The target was a DinB-like domain-containing protein from the Asgard group, possibly a single domain of it: MQYTTKTFLKKMKYRRKHWDSLINTIIKKRLDKEKISEKWYFKDVICHITWYDIEVLKALETKSIVESKFWNASISERNEMIFNDTQEITLDKILKESKRVFKDLINKIEDLSDEDLNSDEYIKRKSDKRITWDFVGANDFWHFEDHEDVLIERFDLDYGM

The starting design was a 63-residue minibinder: MSKREKRKLIRKLRIRLVREFREAMGIPSSSEEELFSNSSDDTPLGKFKRAVHKFGDYLEDLN

A model of the two together, with the target as the first chain:
């Protein structure tokens, strides 16, 4: 499946709207006050998604992840980096930051040509080539949808939006 | 089928497929690993999640 910038942006915004709806449901039910795992709360999920969006934005701006400490780190190291950096951030602050970062990401994608969005060379990498929209999707909407799946299952939510 | 109903069915399918894959591969279902496992991971599980997402997106775009 191939996207234009216009159709990809529409998909990003549509998927984010559903994620925002789940956020509101979690907060309304006060589930943000419950542990999700041994040491993680809902805030930590938002931080995790937000940090990935920040790093995607940086990758799009610099057009390279070859020297990125974040992308070159193991999954365990990334999670630890995020956790250590975000212990003092409140839920309210990270929710505002999440919105701001997403808007910046949308603006950056909006500036991409269709060619750049579908290029597997737009972002320089050490590993296998990857199409721009695939890289963005995996780290933005497919990423927060992975968390949606976990949250819906663990909290037994009837979420179909 | 409405878009909402289709999206709900696709999510249920995704959750089941990922669970079956994890069980078949002997991947532990620890709370922390499950919570932060995602489609961006270069692990077999991450790659599988990404493939399931792409399939779900294809199904959603039909019609």

The site centred on a target helix bearing W142, H143 and the acidic D146, D149 and E153. Binder helix 1 lay against this helix and the target's C-terminal tail, while helix 2 reached target I36 and W40. The following binder loop ran past target H143 and D146, and helix 3 faced target W142, K11 and R15.

All structures and outcomes here were computed, and none was checked by experiment. Each candidate was compared with the parent sequence, the best design up to that point.

Candidate 1 carried I15K in helix 1, where the isoleucine had packed against target D149 and E153. Predicted binding was reduced. The lysine formed a salt bridge with target E153 but no longer packed against D149, suggesting that an exposed ion pair was a poor substitute for close nonpolar contact.

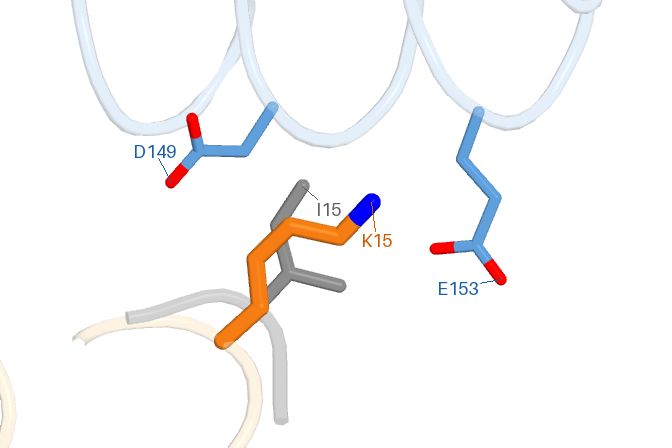
Binder change I15K beside target D149 and E153, with the old side chain in gray, the new one in orange and target residues in blue. These views use one predicted model apiece and draw its polar contacts as dashes; the description keeps to bonds found in a majority of the models.

Candidate 2 combined R7K+D41N+H53Y. Binder R7 had touched target H18 and M161, and D41 target I75. H53, in helix 3, had packed on target W142 and hydrogen-bonded to its backbone and to D146. The result was a much poorer predicted binder. K7 gained hydrogen bonds to target Y14 and H18, and N41 stayed on target I75. Y53 kept a bond to target D146 but lost the one to the W142 backbone. The larger ring may have fitted badly, although no change was isolated.

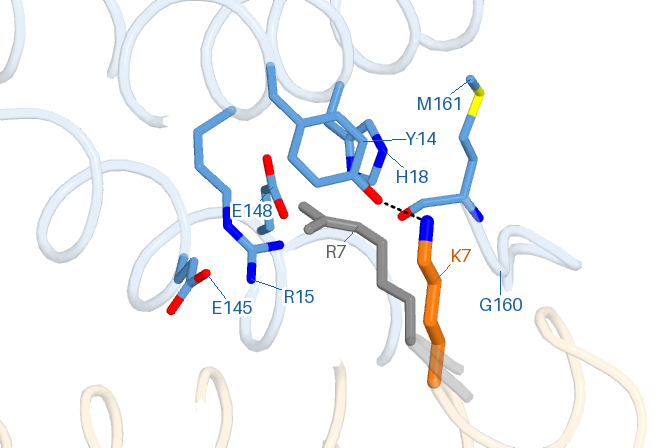
Binder change R7K near target Y14, H18, G160 and M161.

Candidate 3 made the loop change S40A, removing a hydroxyl that had hydrogen-bonded to target N139. Predicted binding was essentially unchanged. The alanine packed against target Y52 and N139, apparently trading one modest contact for another, and the change was not kept.

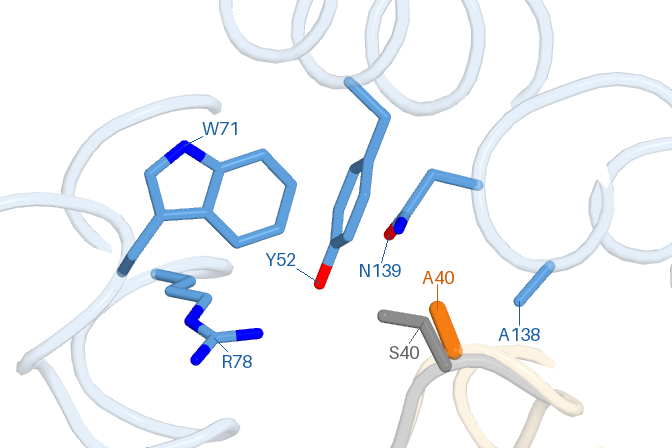
Binder change S40A near target Y52 and N139.

Candidate 4 was L35F+S40D+K54R. Binder L35, in helix 2, had packed on target I36, W40 and V45, with its backbone bonded to target H147. S40 had bonded to target N139, and K54 had paired with target D134 and lain against W142. This was a poorer predicted binder. D40 gained salt bridges to target R78 and R130, and R54 retained the lysine's partners. F35 touched target I36 and V150 but lost W40, V45 and the backbone bond. An ill-fitting ring was one possible cause among the three changes.

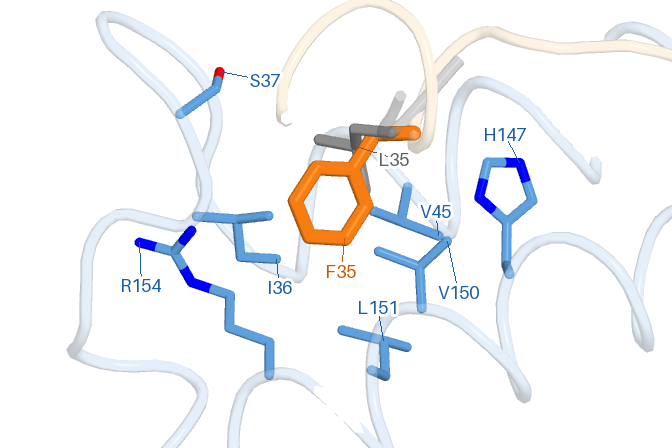
Binder change L35F among target I36, V45, H147 and V150.

In candidate 5, I15M+E34L+K54R altered the residues that packed on target D149 and E153, paired with target R154, and paired with target D134, respectively. Predicted binding was reduced. M15 and R54 preserved those contacts, whereas L34 only grazed target V150. Losing the charge opposite target R154 may have contributed, but it was not tested alone.

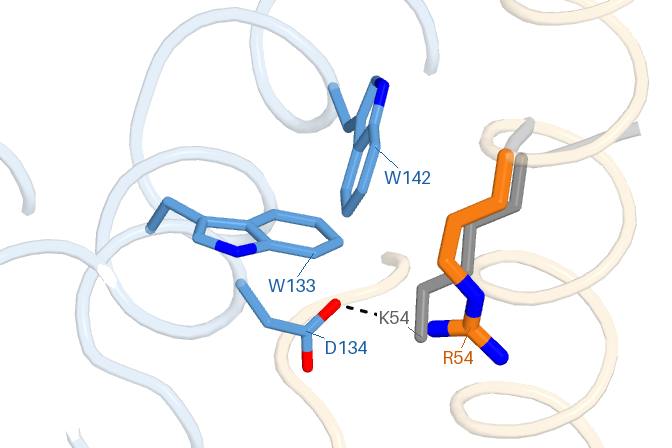
Binder change K54R beside target W133, D134 and W142.

Candidate 6 shortened an acidic side chain in helix 2 with E32D. The glutamate had sat near the like charge of target E38. Predicted binding stayed about the same. The aspartate hydrogen-bonded to target S37 and touched W40, but these contacts brought no evident benefit, and the parent sequence stood.

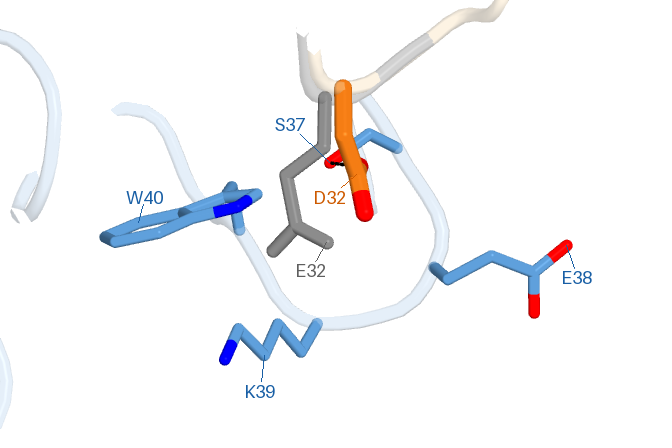
Binder change E32D beside target S37, E38, K39 and W40.

Candidate 7 introduced D61A near the end of helix 3, where the aspartate had no lasting contact with the target. Predicted binding was practically unchanged. The alanine made none either, as expected at the margin of an interface, and it was not adopted.

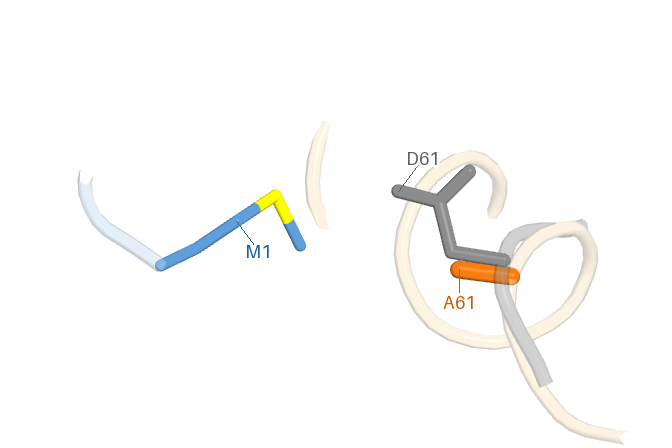
Binder change D61A with target M1.

Candidate 8 combined I15V+N38T+S40A. Binder I15 had packed on target D149 and E153, loop residue N38 on target H143 and D146, and S40 had bonded to target N139. Predicted binding improved. V15 touched only target D149, T38 kept both of the asparagine's partners, and A40 packed on target Y52. The neighbouring binder S39 gained a hydrogen bond to the backbone of target A138, so the loop may have settled more snugly. Because S40A alone had been neutral, the gain probably involved the other changes or the combination. This candidate became the parent sequence.

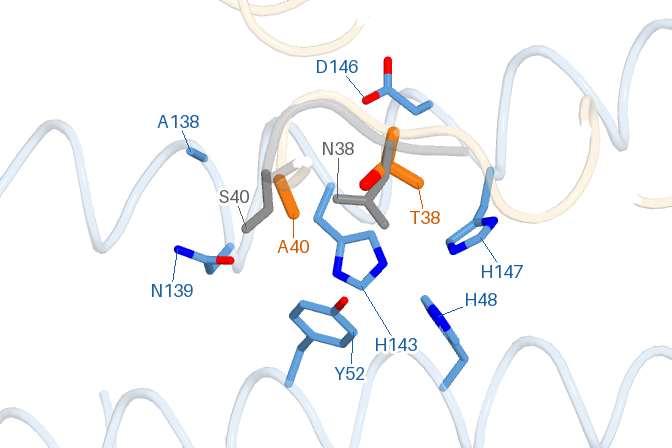
Binder changes N38T and S40A near target Y52, N139, H143 and D146.

Candidate 9 was D41E+D42E+H53V. In the binder loop, D41 had rested on target I75 and D42 had scarcely reached target R130, while H53 had bonded to target W142 and D146. Predicted binding was sharply reduced. E41 stayed on target I75, and E42 gained a salt bridge with target R130. V53 packed on target W142 and E145, but its side chain could form neither of the histidine's hydrogen bonds. That loss was a plausible cause, though the loop also lost contacts at positions 38 to 40.

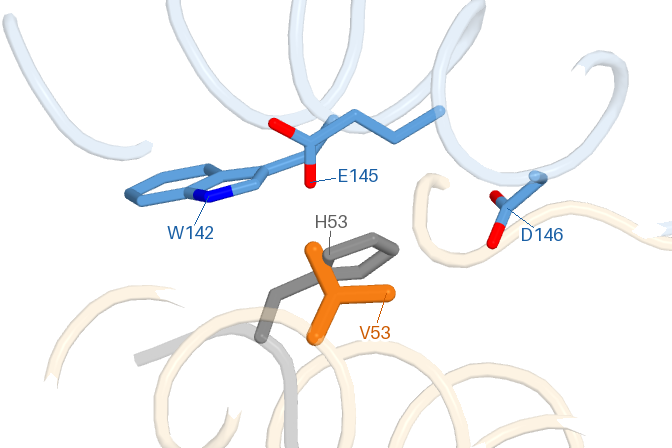
Binder change H53V beside target W142, E145 and D146.

Candidate 10 carried K54R alone. The lysine had packed on target W133 and W142 and paired with D134. Predicted binding hardly changed, and the lysine was retained. Arginine kept the contacts with target D134 and W142, so either long, positive side chain seemed to serve. This suggested that the losses in candidates 4 and 5 arose from their other changes.

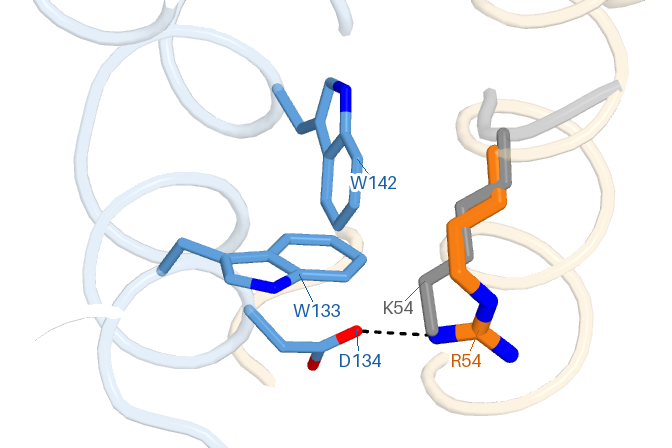
Binder change K54R near target W133, D134 and W142.

Candidate 11 reversed a charge in helix 1 with E23R, at a position with no regular target partner. Predicted binding remained much as before. The arginine found no partner either, which probably explained the indifference, and the parent sequence was kept.

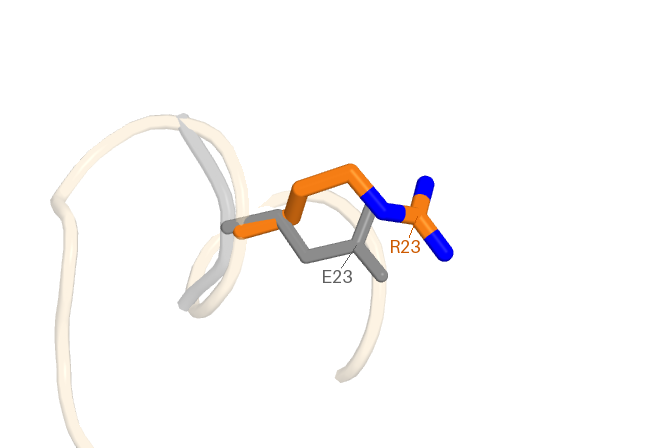
Binder change E23R, with no target residue close enough to draw.

Candidate 12 joined V15L+F36E+K54L. Binder V15 had touched target D149, F36 had packed among target W40, H48, N79 and H147, and K54 had paired with target D134 beside two tryptophans. It was a poorer predicted binder. L15 added contact with target E153, but E36 held only target W40. L54 stayed against the tryptophans and lost the salt bridge. Either that loss or a charge placed in a partly aromatic pocket could have been costly.

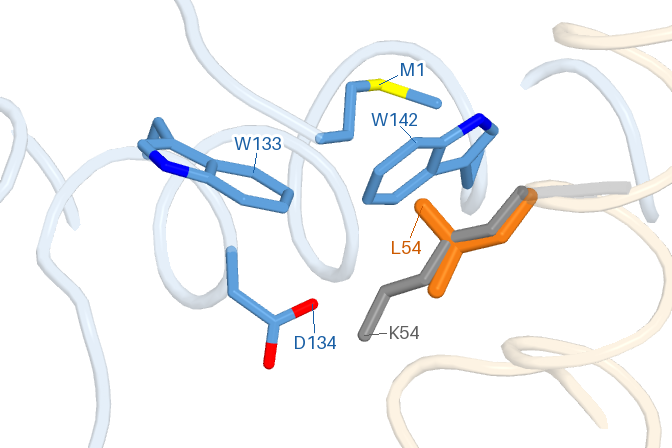
Binder change K54L near target W133, D134 and W142.

Candidate 13 tested R4Y at the start of helix 1, where the arginine had touched G160 in the target's tail. Predicted binding was more or less unchanged. The tyrosine lay on target M161 instead, suggesting that this edge demanded no particular chemistry. The change was not kept.

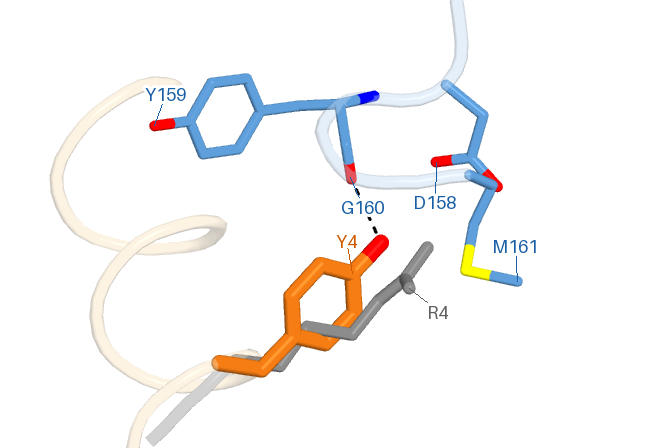
Binder change R4Y beside target D158, Y159, G160 and M161.

Candidate 14 introduced S39L. This loop serine had hydrogen-bonded to target D146 through both side chain and backbone, and to the backbone of target A138. Predicted binding was reduced. Leucine packed on target W142 and D146 but made none of these bonds. The position appeared to need a small polar residue able to satisfy the target's carboxylate.

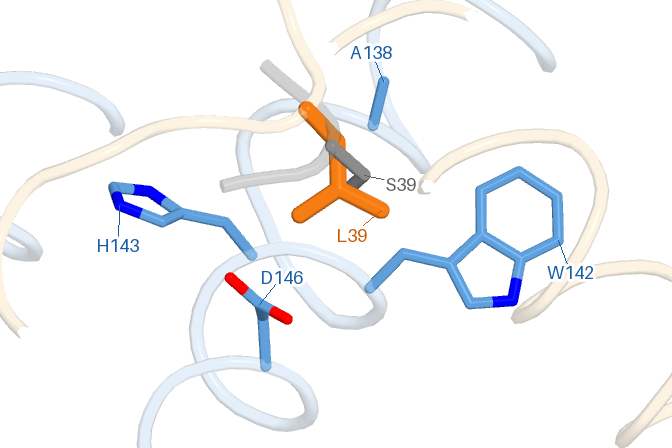
Binder change S39L among target A138, W142, H143 and D146.

Candidate 15 carried L35V. The leucine had packed on target I36 and W40, with a backbone bond to target H147. Predicted binding was about level with that of the parent sequence, which was retained. Valine lost target W40 but preserved the other two contacts, so a smaller aliphatic side chain seemed sufficient.

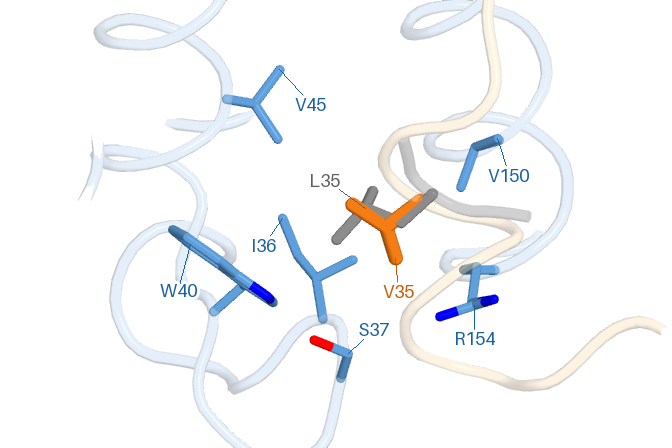
Binder change L35V near target I36, W40, V45 and V150.

Candidate 16 made the change F36Q in helix 2, replacing the ring that lay among target W40, H48, N79 and H147. This was a better predicted binder. Glutamine touched fewer residues, but it still packed on target W40 and N79 and added a hydrogen bond to N79. Its neutral amide probably suited this partly polar pocket better than either the ring or the charged glutamate of candidate 12. It became the new parent sequence.

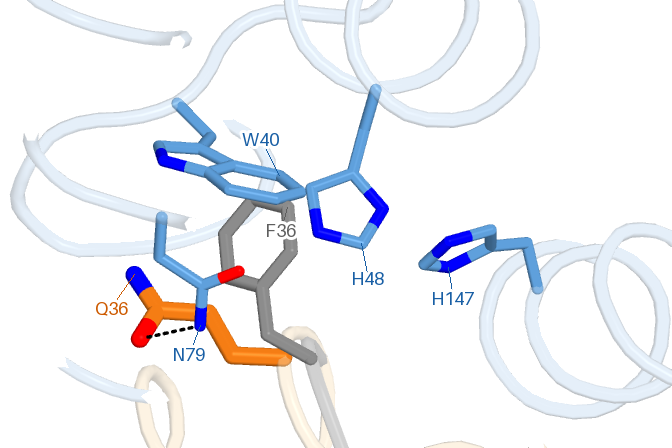
Binder change F36Q among target W40, H48, N79 and H147.

Candidate 17 carried L35R, at a leucine that had packed on target I36, W40 and V150 and bonded through its backbone to target H147. Predicted binding was greatly reduced. The arginine lost all of these contacts and merely brushed target S37, while binder S31 and E34 lost their hold on target R154. The nonpolar patch probably could not accommodate a long, charged side chain, which disturbed the seating of helix 2.

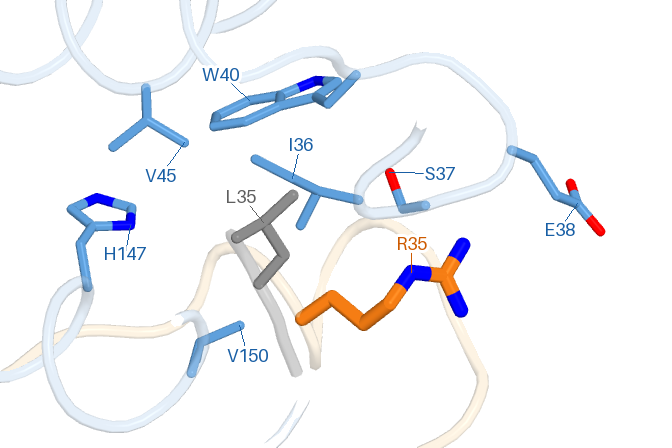
Binder change L35R near target I36, S37, W40 and V150.

Candidate 18 was R14S+K49S+H53L. Binder R14 had formed a salt bridge with target D149, K49 had been only just in reach of target D146, and H53 had bonded to target W142 and D146. It was a far poorer predicted binder. No reliable bound arrangement emerged, so new contacts could not be assigned. Removing several polar partners of the acidic helix may have been responsible. All three candidates that replaced H53 had fared much worse, although each carried other changes too.

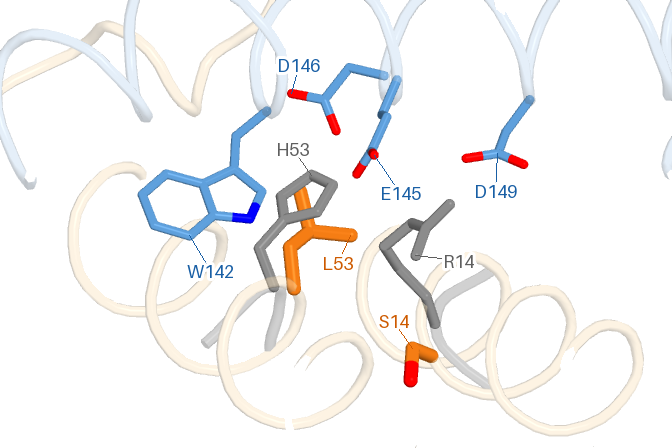
Binder changes H53L and R14S near target W142, E145, D146 and D149.

The best design was candidate 16, which differed from the start by I15V+F36Q+N38T+S40A. It was a better predicted binder than the starting design, with a confidently modelled interface: MSKREKRKLIRKLRVRLVREFREAMGIPSSSEEELQSTSADDTPLGKFKRAVHKFGDYLEDLN

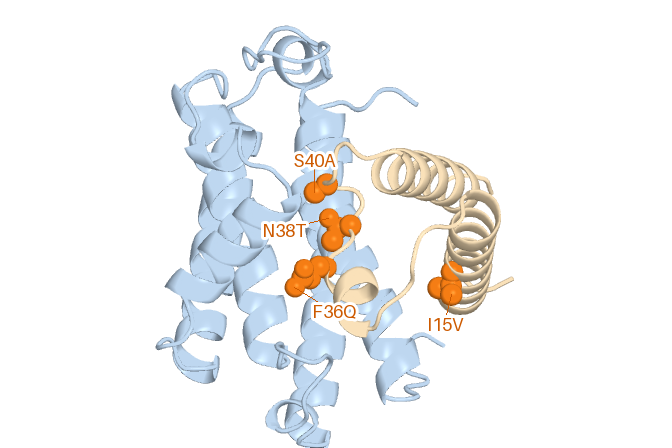
The whole final complex, with the target in pale blue, the binder in pale orange and the side chains that differ from the start as orange spheres.

For this target, the predictions favored small or medium polar side chains around D146: serine at binder position 39 and, on less direct evidence, histidine at 53. Helix 2 was best served by an aliphatic residue at 35, leucine or valine, against target I36, and by glutamine at 36, bonded to target N79. The compact V15, T38 and A40 were favored as a set. The best design also kept salt bridges from binder R14, E34 and K54 to target D149, R154 and D134, and from binder D57 and E60 to target R15, although their individual worth was not established. Binder positions 4, 23, 32 and 61 tolerated the changes tried.

The predictions argued against lysine at binder position 15, arginine at 35, leucine at 39 and, more tentatively, any replacement of H53. New salt bridges did not rescue candidates that gave up close packing or well-placed hydrogen bonds.